# Fitting a helical minibinder to a porin family protein

Tyrosine is the signature residue of this site, recurring across its strands and loops among aspartates and glutamates. It offers a partner both a flat ring to rest against and a hydroxyl for hydrogen bonding. The target is a porin family protein from an uncultured Draconibacterium species, and the binder is a helical minibinder of 79 residues.

Target sequence: MKKIVLVLICVWLIQPGFSQQNKNSYFDQVGVMIAPGFSTVMGGDSWSGTFGFQLGIESRIYRMNENSSVYGGVLFSLQGASYEEIFSDYVSEKYAGKVTLGYISIPILYNYLSDNGFYAEAGIQPGFLISANDKLDGGESYDYKDAINSFDLAIPVGAGFWINEKLSVGARAVFGLTNINSSESYDSDQTDRNFLLLGVVRYNFKKE

Starting binder: MLEFKKLQQEKAKKAYMLLRRVTRRIKRNNDDDDDSKLAAYQLYLYFKKIKAAKNIEELEKYYNKFMEIYEEYEKKKEQ

This is the structural model for those sequences.
Amino acid sequence: MKKIVLVLICVWLIQPGFSQQNKNSYFDQVGVMIAPGFSTVMGGDSWSGTFGFQLGIESRIYRMNENSSVYGGVLFSLQGASYEEIFSDYVSEKYAGKVTLGYISIPILYNYLSDNGFYAEAGIQPGFLISANDKLDGGESYDYKDAINSFDLAIPVGAGFWINEKLSVGARAVFGLTNINSSESYDSDQTDRNFLLLGVVRYNFKKE
Amino acid sequence: MLEFKKLQQEKAKKAYMLLRRVTRRIKRNNDDDDDSKLAAYQLYLYFKKIKAAKNIEELEKYYNKFMEIYEEYEKKKEQ
């Protein structure tokens, strides 16, 4: 059944509080992150920004030295863009709406941590579409999944500061690399890419 | 009936996506000509009629007219 995929994800996320090793421990510094911000789609001149957010779990998965680590995570990402189009001089109404995209995103980040608590990070972020809706203002929502590619690849870049041993604040920009328009999109000849600019709050369950 | 509402939703979704294709093409190409503007308006009008259809006869009438307008627009743009 389809329960196997869910079990594998759960095992990956919650286990292995049992990787107690020397300096190269796996899955230490597990934390939650909440990242509200700005979302848009780059490529055409008809897109404007909207609210977006990411929410999930991130963990150090490999420590290289005192100041360098690799982080991995599983995030729910709600993003997309708004649009506003005018038909013509014949119509006083505007044609406006919003495309909302839901992804499960898996960031893999190189993280530099300075001695004073500043951090910077960059990496790759595959993402997998789980929902897409297009809602016309004053109208109904339409399932938009056929028009959006199921796979998204992005480059997250971020920086911030650890306020204390458990809590950090920062920012993250996520630059989509892949065209979001599927071959079945009526805009399939248009290259559009996701973009997010987020404020990030991270809380680690254990002290550094 | 549940089957009418499902059919209406499918046709409304198709019409919506085609309307978006036309309006985005007009904006992208900066098409200010009257024929393009009129086609977009008529497509929008019939899209609203499809959503408001009360039975299968109305739904098919409005959808067929929507598709006629759309196909005529696309034929002109290929020339």
């Amino acid at each position: 059944m389809k329960k196997i995929v869910l079990v594998l994800i759960c095992v990956w996320l919650i286990q292995p509080g049992f990787s107690q090793q020397n300096k190269n421990s796996y899955f230490d510094q597990v934390g939650v992150m909440i990242a509200p911000g700005f979302s848009t789609v780059m490529g055409g001149d008809s897109w404007s920004g909207t609210f977006g957010f990411q929410l999930g779990i991130e963990s150090r998965i490999y420590r290289m030295n005192e100041n360098s680590s690799v982080y991995g995570g599983v995030l729910f990402s709600l993003q997309g863009a708004s649009y506003e189009e005018i038909f013509s001089d014949y119509v006083s109404e505007k044609y406006a709406g919003k495309v909302t995209l839901g992804y499960i995103s898996i960031p893999i980040l190189y993280n530099y941590l300075s001695d004073n608590g500043f951090y910077a990070e960059a990496g790759i972020q595959p993402g997998f579409l789980i929902s897409a809706n297009d809602k016309l203002d004053g109208g109904e929502s339409y399932d938009y999944k056929d028009a959006i590619n199921s796979f998204d690849l992005a480059i997250p870049v971020g920086a911030g500061f650890w306020i204390n041993e458990k809590l950090s604040v920062g920012a993250r920009a996520v630059f989509g690399l892949t065209n979001i328009n599927s071959s079945e999109s009526y805009d399939s000849d248009q290259t559009d890419r996701n973009f997010l600019l987020l404020g990030v709050v991270r809380y680690n369950f254990k002290k550094e | 009936m549940l089957e009418f509402k499902k059919l209406q939703q499918e046709k409304a979704k198709k019409a919506y996506m085609l309307l978006r294709r036309v309006t985005r093409r007009i904006k992208r190409n900066n098409d200010d000509d009257d024929d393009s503007k009129l086609a977009a308006y008529q497509l929008y009008l019939y899209f609203k009629k499809i959503k408001a259809a009360k039975n299968i006869e109305e739904l098919e009438k409005y959808y067929n007219k929507f598709m006629e307008i759309y196909e005529e627009y696309e034929k002109k743009k290929e020339q």

All structures and changes in binding here come from computation, not experiment. Each design adds a binder mutation to the reference, meaning the best design so far.

## Design 1: Y44R

The starting binder has no reliable placement on the target, so the partners of its Tyr44, in helix 2, are unknown. Will the target be bound less tightly after Y44R?

Prediction: Yes, less tightly. The placement stays uncertain, so no contact explains the loss. Tyrosine is kept.

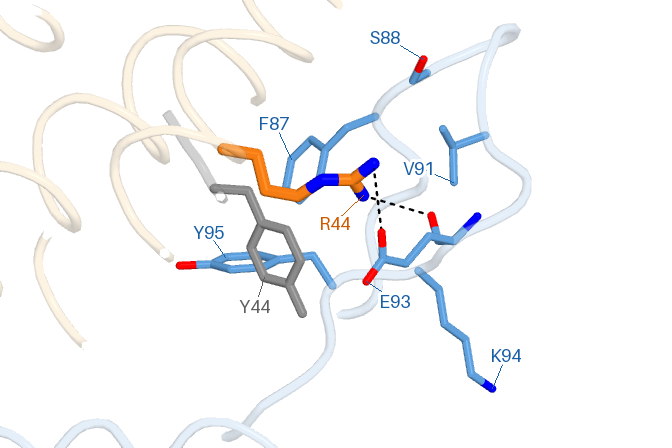
Y44R, with the old side chain gray, the new one orange, and target residues including Phe87, Glu93 and Tyr95 blue. Here and below, any dashes link polar atoms that lie close in one sampled model; the discussion ignores those that don't recur across predictions.

## Design 2: R20Q

Binder Arg20, in helix 1, likewise has no assignable contacts. Suppose R20Q were present. Would this become a poorer binder?

Prediction: Yes, a poorer one. Losing a positive charge might hurt against an acidic site, but without a dependable structure that is a guess. The mutation is dropped.

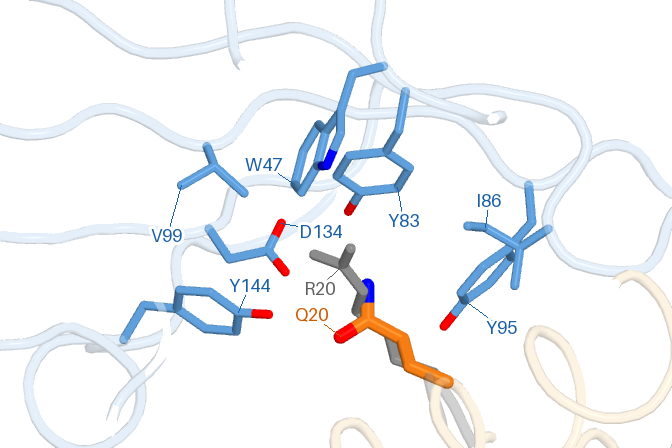
R20Q with target Trp47, Tyr83, Tyr95 and Asp134.

## Design 3: D34E

D34E lengthens an acidic side chain in helix 2 whose partners are unknown. Should we expect it to leave binding intact, or change it?

Prediction: Leave it intact. Glu34 is modelled hydrogen bonding to target Tyr90, with no evident benefit, and the reference stands.

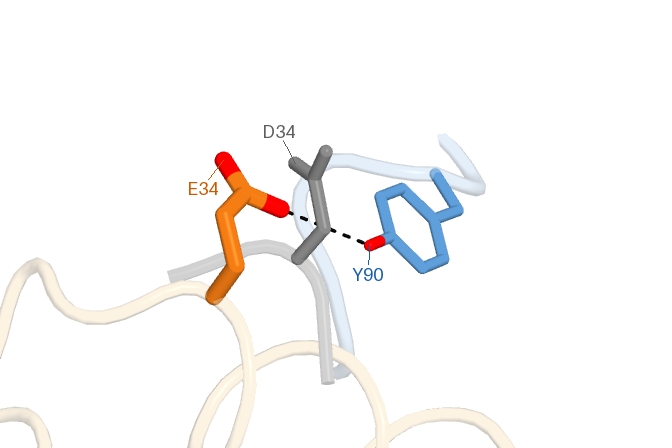
D34E with target Tyr90.

## Design 4: K13L

Binder Lys13, in helix 1, has no established partner. Will the target be held less tightly once K13L makes this position hydrophobic?

Prediction: Yes, less tightly. The complex is too uncertain to show why, and lysine stays.

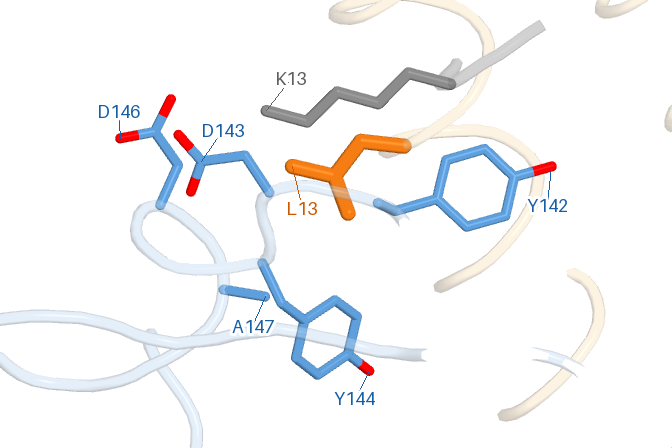
K13L with target Tyr142, Asp143 and Tyr144.

## Design 5: L18Y

Suppose L18Y put a ring in place of Leu18, another helix 1 residue with unresolved contacts. Would the binder be poorer?

Prediction: Yes, poorer. No trustworthy arrangement emerges to explain this, and leucine is retained.

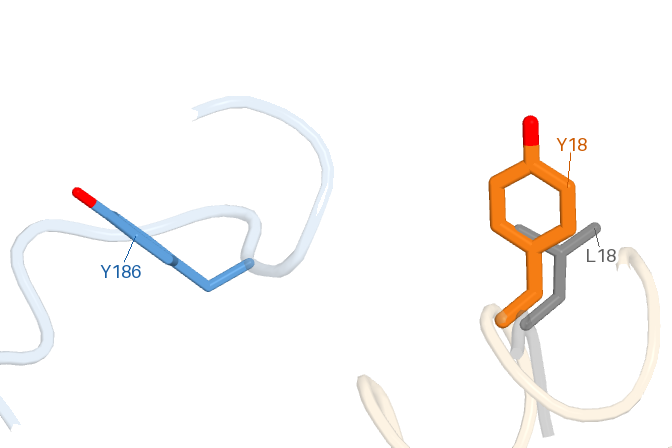
L18Y with target Tyr186.

## Design 6: R20Y

R20Y returns to binder Arg20, still without known partners. Should we expect an aromatic side chain here to preserve binding, or change it?

Prediction: Change it, for the worse. The docking remains unclear, but since glutamine also falls short, arginine's charge or reach may matter. Arg20 stays.

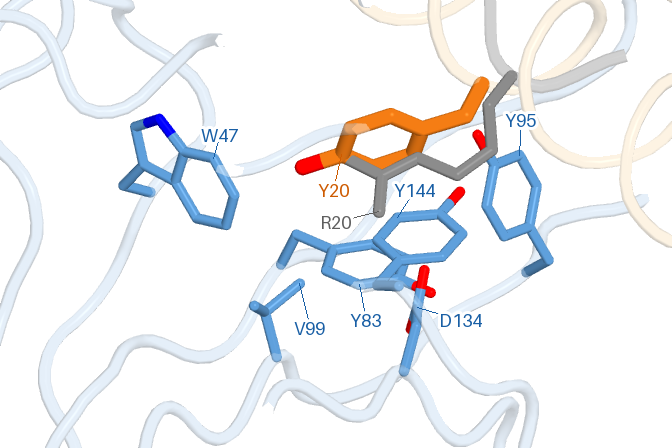
R20Y with target Trp47, Tyr83, Tyr95 and Tyr144.

## Design 7: R21H

Its neighbour in helix 1, Arg21, cannot be placed against the target either. Will binding be weaker after R21H?

Prediction: No, far stronger. The binder now takes a defined position, with His21 resting against target loop residues Tyr186 and Asp187 and hydrogen bonding to the latter. A compact polar ring probably fits this loop better than a long, flexible arginine. This design becomes the reference.

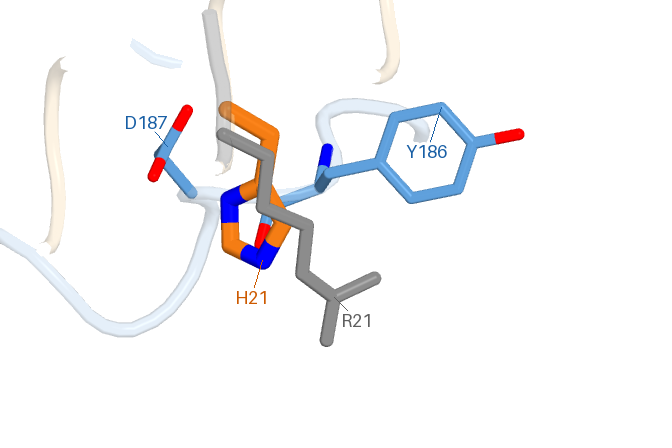
R21H with target Tyr186 and Asp187.

## Design 8: Q9Y

Binder Gln9, early in helix 1, makes no lasting contact with the target. Suppose Q9Y were present. Would this be a poorer binder?

Prediction: No, a better one. Tyr9 lies against target Tyr142 and hydrogen bonds to the backbone of target Asp143, as binder Lys13 now does too. Binder Met17 gains contact with target Tyr186, binder Tyr16 trades target Asp134 for Tyr95, and binder Arg24 loses a salt bridge to target Asp45. The new ring plausibly anchors this end of the helix to a target strand. Q9Y joins R21H in the reference.

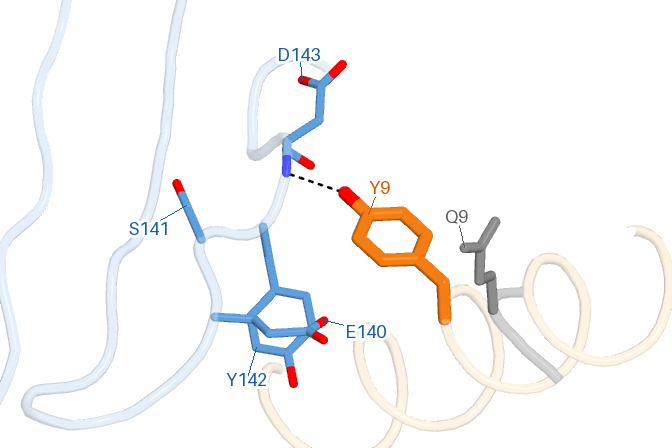
Q9Y with target Tyr142 and Asp143.

## Design 9: R24N

Binder Arg24, in helix 1, leans on target Trp47 and forms salt bridges with target Asp187 and Asp192. Should we expect R24N to leave binding intact, or change it?

Prediction: Change it, much for the worse. Asn24 manages only a hydrogen bond to target Asp187, and binder Lys37 and Tyr41 lose contact with target Ser88 and Glu93, respectively. Short, neutral asparagine apparently cannot replace a cation that reaches both the ring and the acids. Arginine is kept.

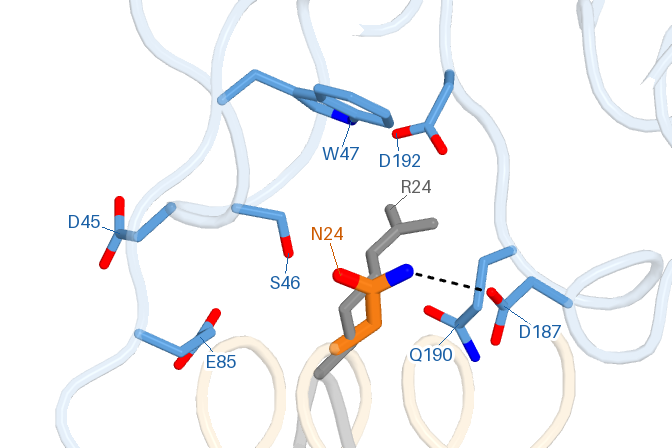
R24N with target Trp47, Asp187 and Asp192.

## Design 10: A12S

Binder Ala12, in helix 1, sits against target Tyr142. Will the target be bound less tightly after A12S?

Prediction: No, about equally tightly. Serine touches the same ring, suggesting that either small side chain fits and the hydroxyl adds little. The reference is unchanged.

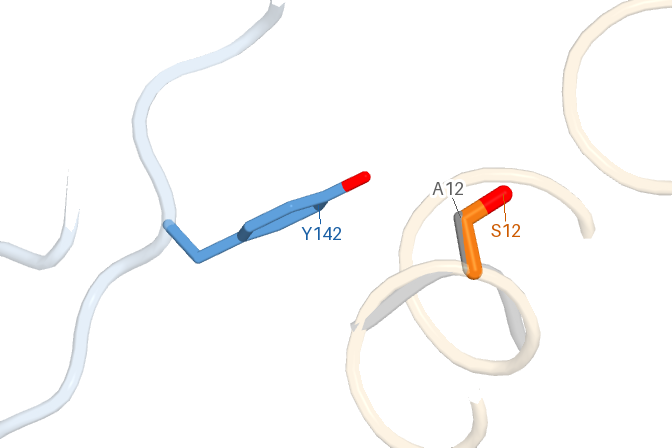
A12S with target Tyr142.

## Design 11: Y16H

Binder Tyr16, midway along helix 1, hydrogen bonds to target Tyr83 and contacts target Tyr95, Leu136 and Tyr142. Suppose Y16H were present. Would the binder be poorer?

Prediction: No, better. His16 nestles among target Tyr83, Tyr95, Asp134 and Tyr142, hydrogen bonding to all but the last, and its backbone also bonds to Tyr95. Binder Arg24 gains packing against target Ser46 and Asp187, while binder Thr23, Lys37 and Tyr41 give up interactions. The smaller ring, whose nitrogens can donate or accept hydrogen bonds, seems better matched to this polar, aromatic pocket. Y16H is carried forward.

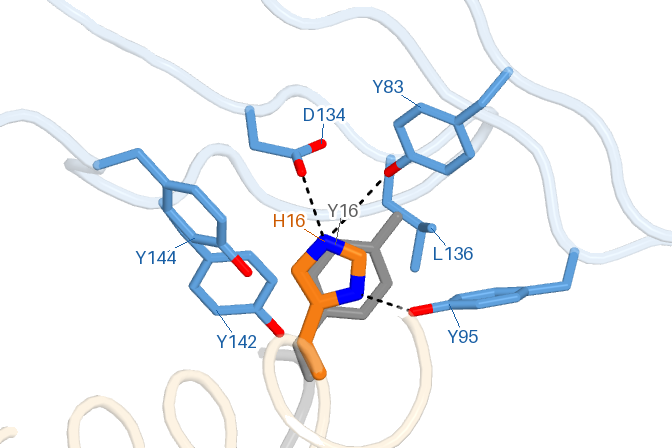
Y16H with target Tyr83, Tyr95, Asp134 and Tyr142.

## Design 12: R20I

In the current reference, binder Arg20 lies against target Tyr83 and Tyr95. Should we expect R20I to preserve binding, or change it?

Prediction: Change it, greatly for the worse. Ile20 keeps only the Tyr83 contact, and binder His16 loses its hold on target Tyr83 and its backbone bond to target Tyr95. With glutamine and tyrosine also unfavourable earlier, arginine's length and flat, charged tip probably suit these rings and help seat His16. The mutation is discarded.

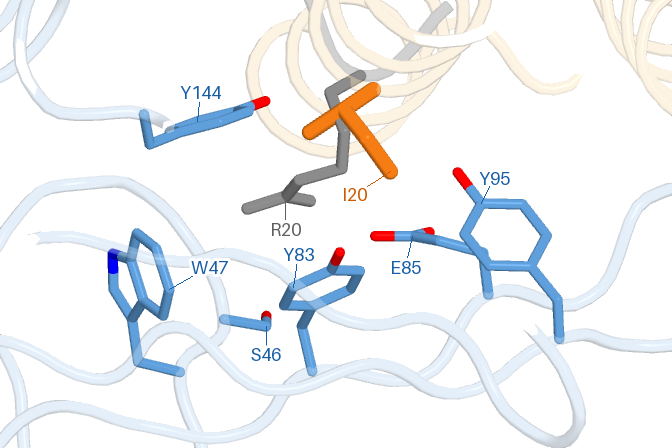
R20I with target Tyr83 and Tyr95.

## Design 13: K27R

Binder Lys27, late in helix 1, forms a salt bridge with target Glu85 and a hydrogen bond to the backbone of target Glu84. Will binding be looser after K27R?

Prediction: No, about as tight. Arg27 preserves both interactions and also touches target Asp45 and Ser46, but this added contact appears to be worth little. Lysine remains.

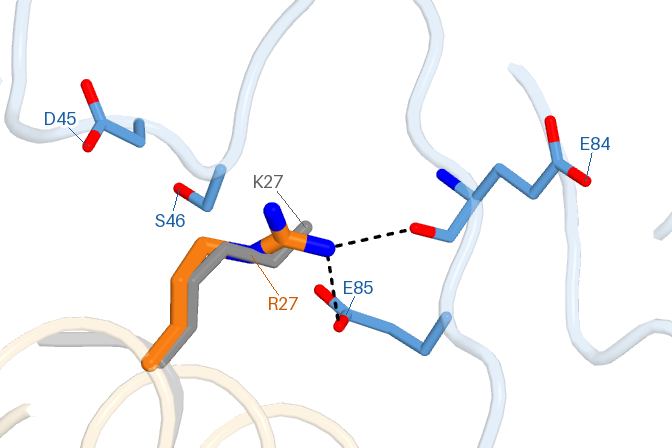
K27R with target Asp45, Ser46, Glu84 and Glu85.

## Design 14: K37Q

Binder Lys37, in helix 2, only grazes target Phe87. Suppose K37Q removed its charge. Would this make a poorer binder?

Prediction: No, one about as good as before. Gln37 finds no consistent partner, and there was probably little to lose at this edge. The reference stands.

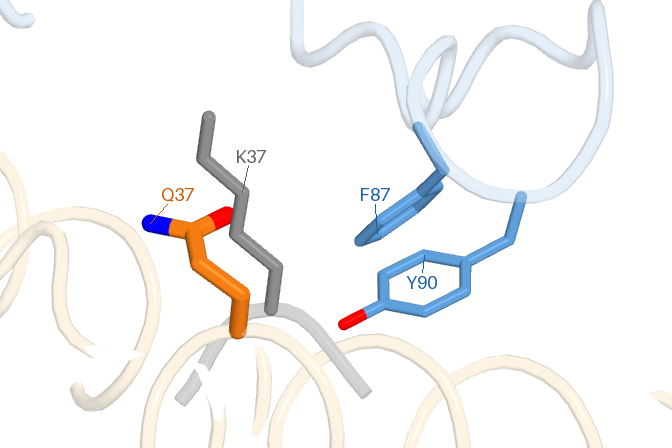
K37Q with target Phe87 and Tyr90.

## Design 15: K14E

Binder Lys14, in helix 1, just brushes target Tyr186. Should we expect the charge reversal K14E to leave binding intact, or change it?

Prediction: Leave it intact. Glu14 meets Tyr186 and hydrogen bonds to it, a gain perhaps offset by bringing negative charge toward an acidic site. It is not adopted.

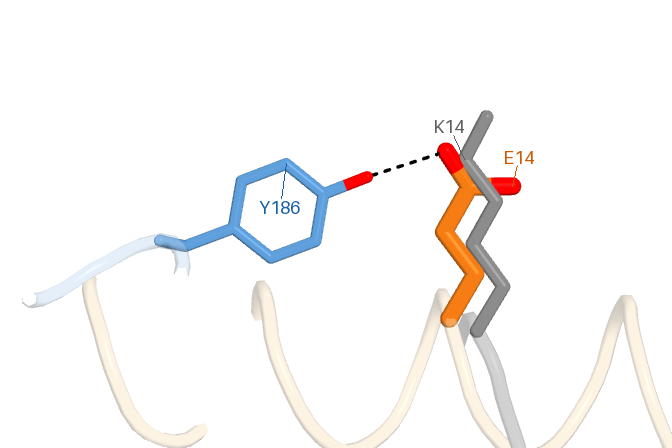
K14E with target Tyr186.

## Design 16: Y44F

Binder Tyr44 now rests against target Phe87, Glu93 and Tyr95. Will the target be bound less tightly after Y44F removes the hydroxyl?

Prediction: No, about equally tightly. Phe44 keeps the same partners. Together with the earlier setback from arginine, this suggests that the ring is the useful part. The reference keeps tyrosine.

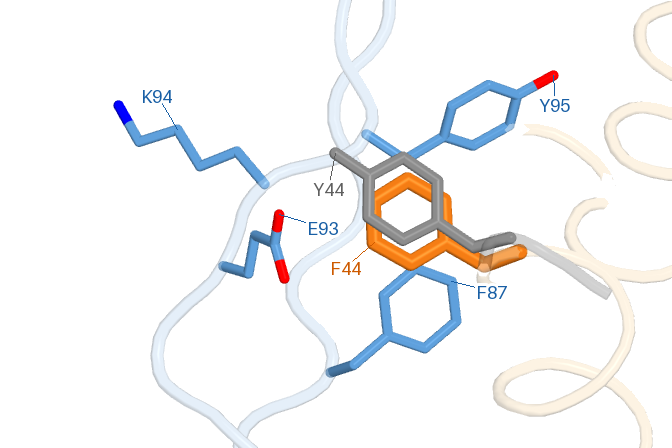
Y44F with target Phe87, Glu93 and Tyr95.

## Design 17: K27V

Suppose K27V replaced binder Lys27, which bonds to target Glu85 and the backbone of target Glu84. Would the binder become poorer?

Prediction: No, about as good as before. Val27 only skims target Asp45 and Glu85. Binder Thr23 gains contact with target Phe87, while binder Arg24 loses its packing against target Asp187. The lysine's salt bridge seems dispensable, perhaps because water competes for these charges. The reference is retained.

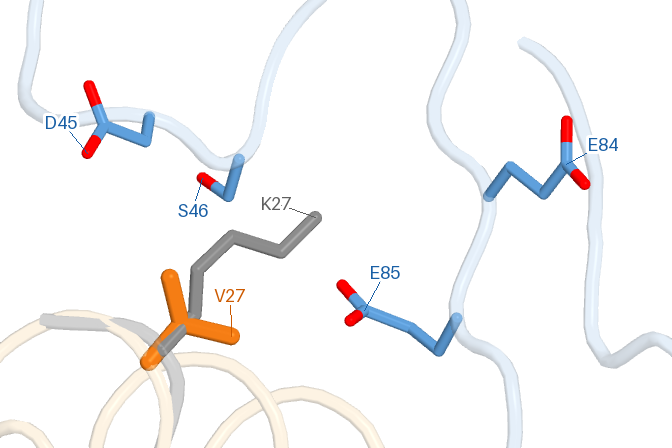
K27V with target Asp45, Glu84 and Glu85.

## What this target wants from a binder

The best design is Q9Y+Y16H+R21H. It is predicted to bind far better than the start, through a confidently modelled interface.

Final binder: MLEFKKLQYEKAKKAHMLLRHVTRRIKRNNDDDDDSKLAAYQLYLYFKKIKAAKNIEELEKYYNKFMEIYEEYEKKKEQ

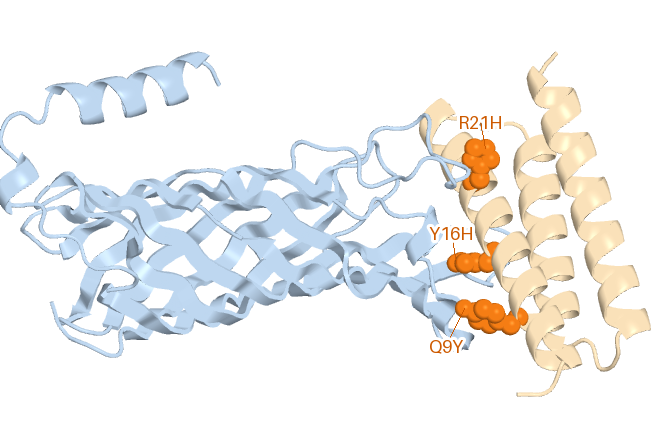
The final complex, with the target pale blue, the binder pale orange and the side chains changed by Q9Y+Y16H+R21H as orange spheres.

The predictions favour an interface carried mainly by helix 1, with rings facing the target's tyrosines. They prefer tyrosine at binder position 9, against target Tyr142. They prefer histidine where a tyrosine and an aspartate lie together: at position 16, among target Tyr83, Tyr95 and Asp134, and at position 21, beside target Tyr186 and Asp187.

Arginine is favoured at binder position 20, against target Tyr83 and Tyr95, and at position 24, reaching target Trp47, Asp187 and Asp192. On helix 2, either tyrosine or phenylalanine serves at position 44, against target Phe87 and Tyr95.

Binder positions 12, 14, 27, 34 and 37 tolerate the mutations tried, and extra contacts there bring no predicted gain. The predictions argue most strongly against replacing Arg20 or Arg24. They also disfavour K13L, L18Y and Y44R, though these are tested only in a binder whose placement is uncertain.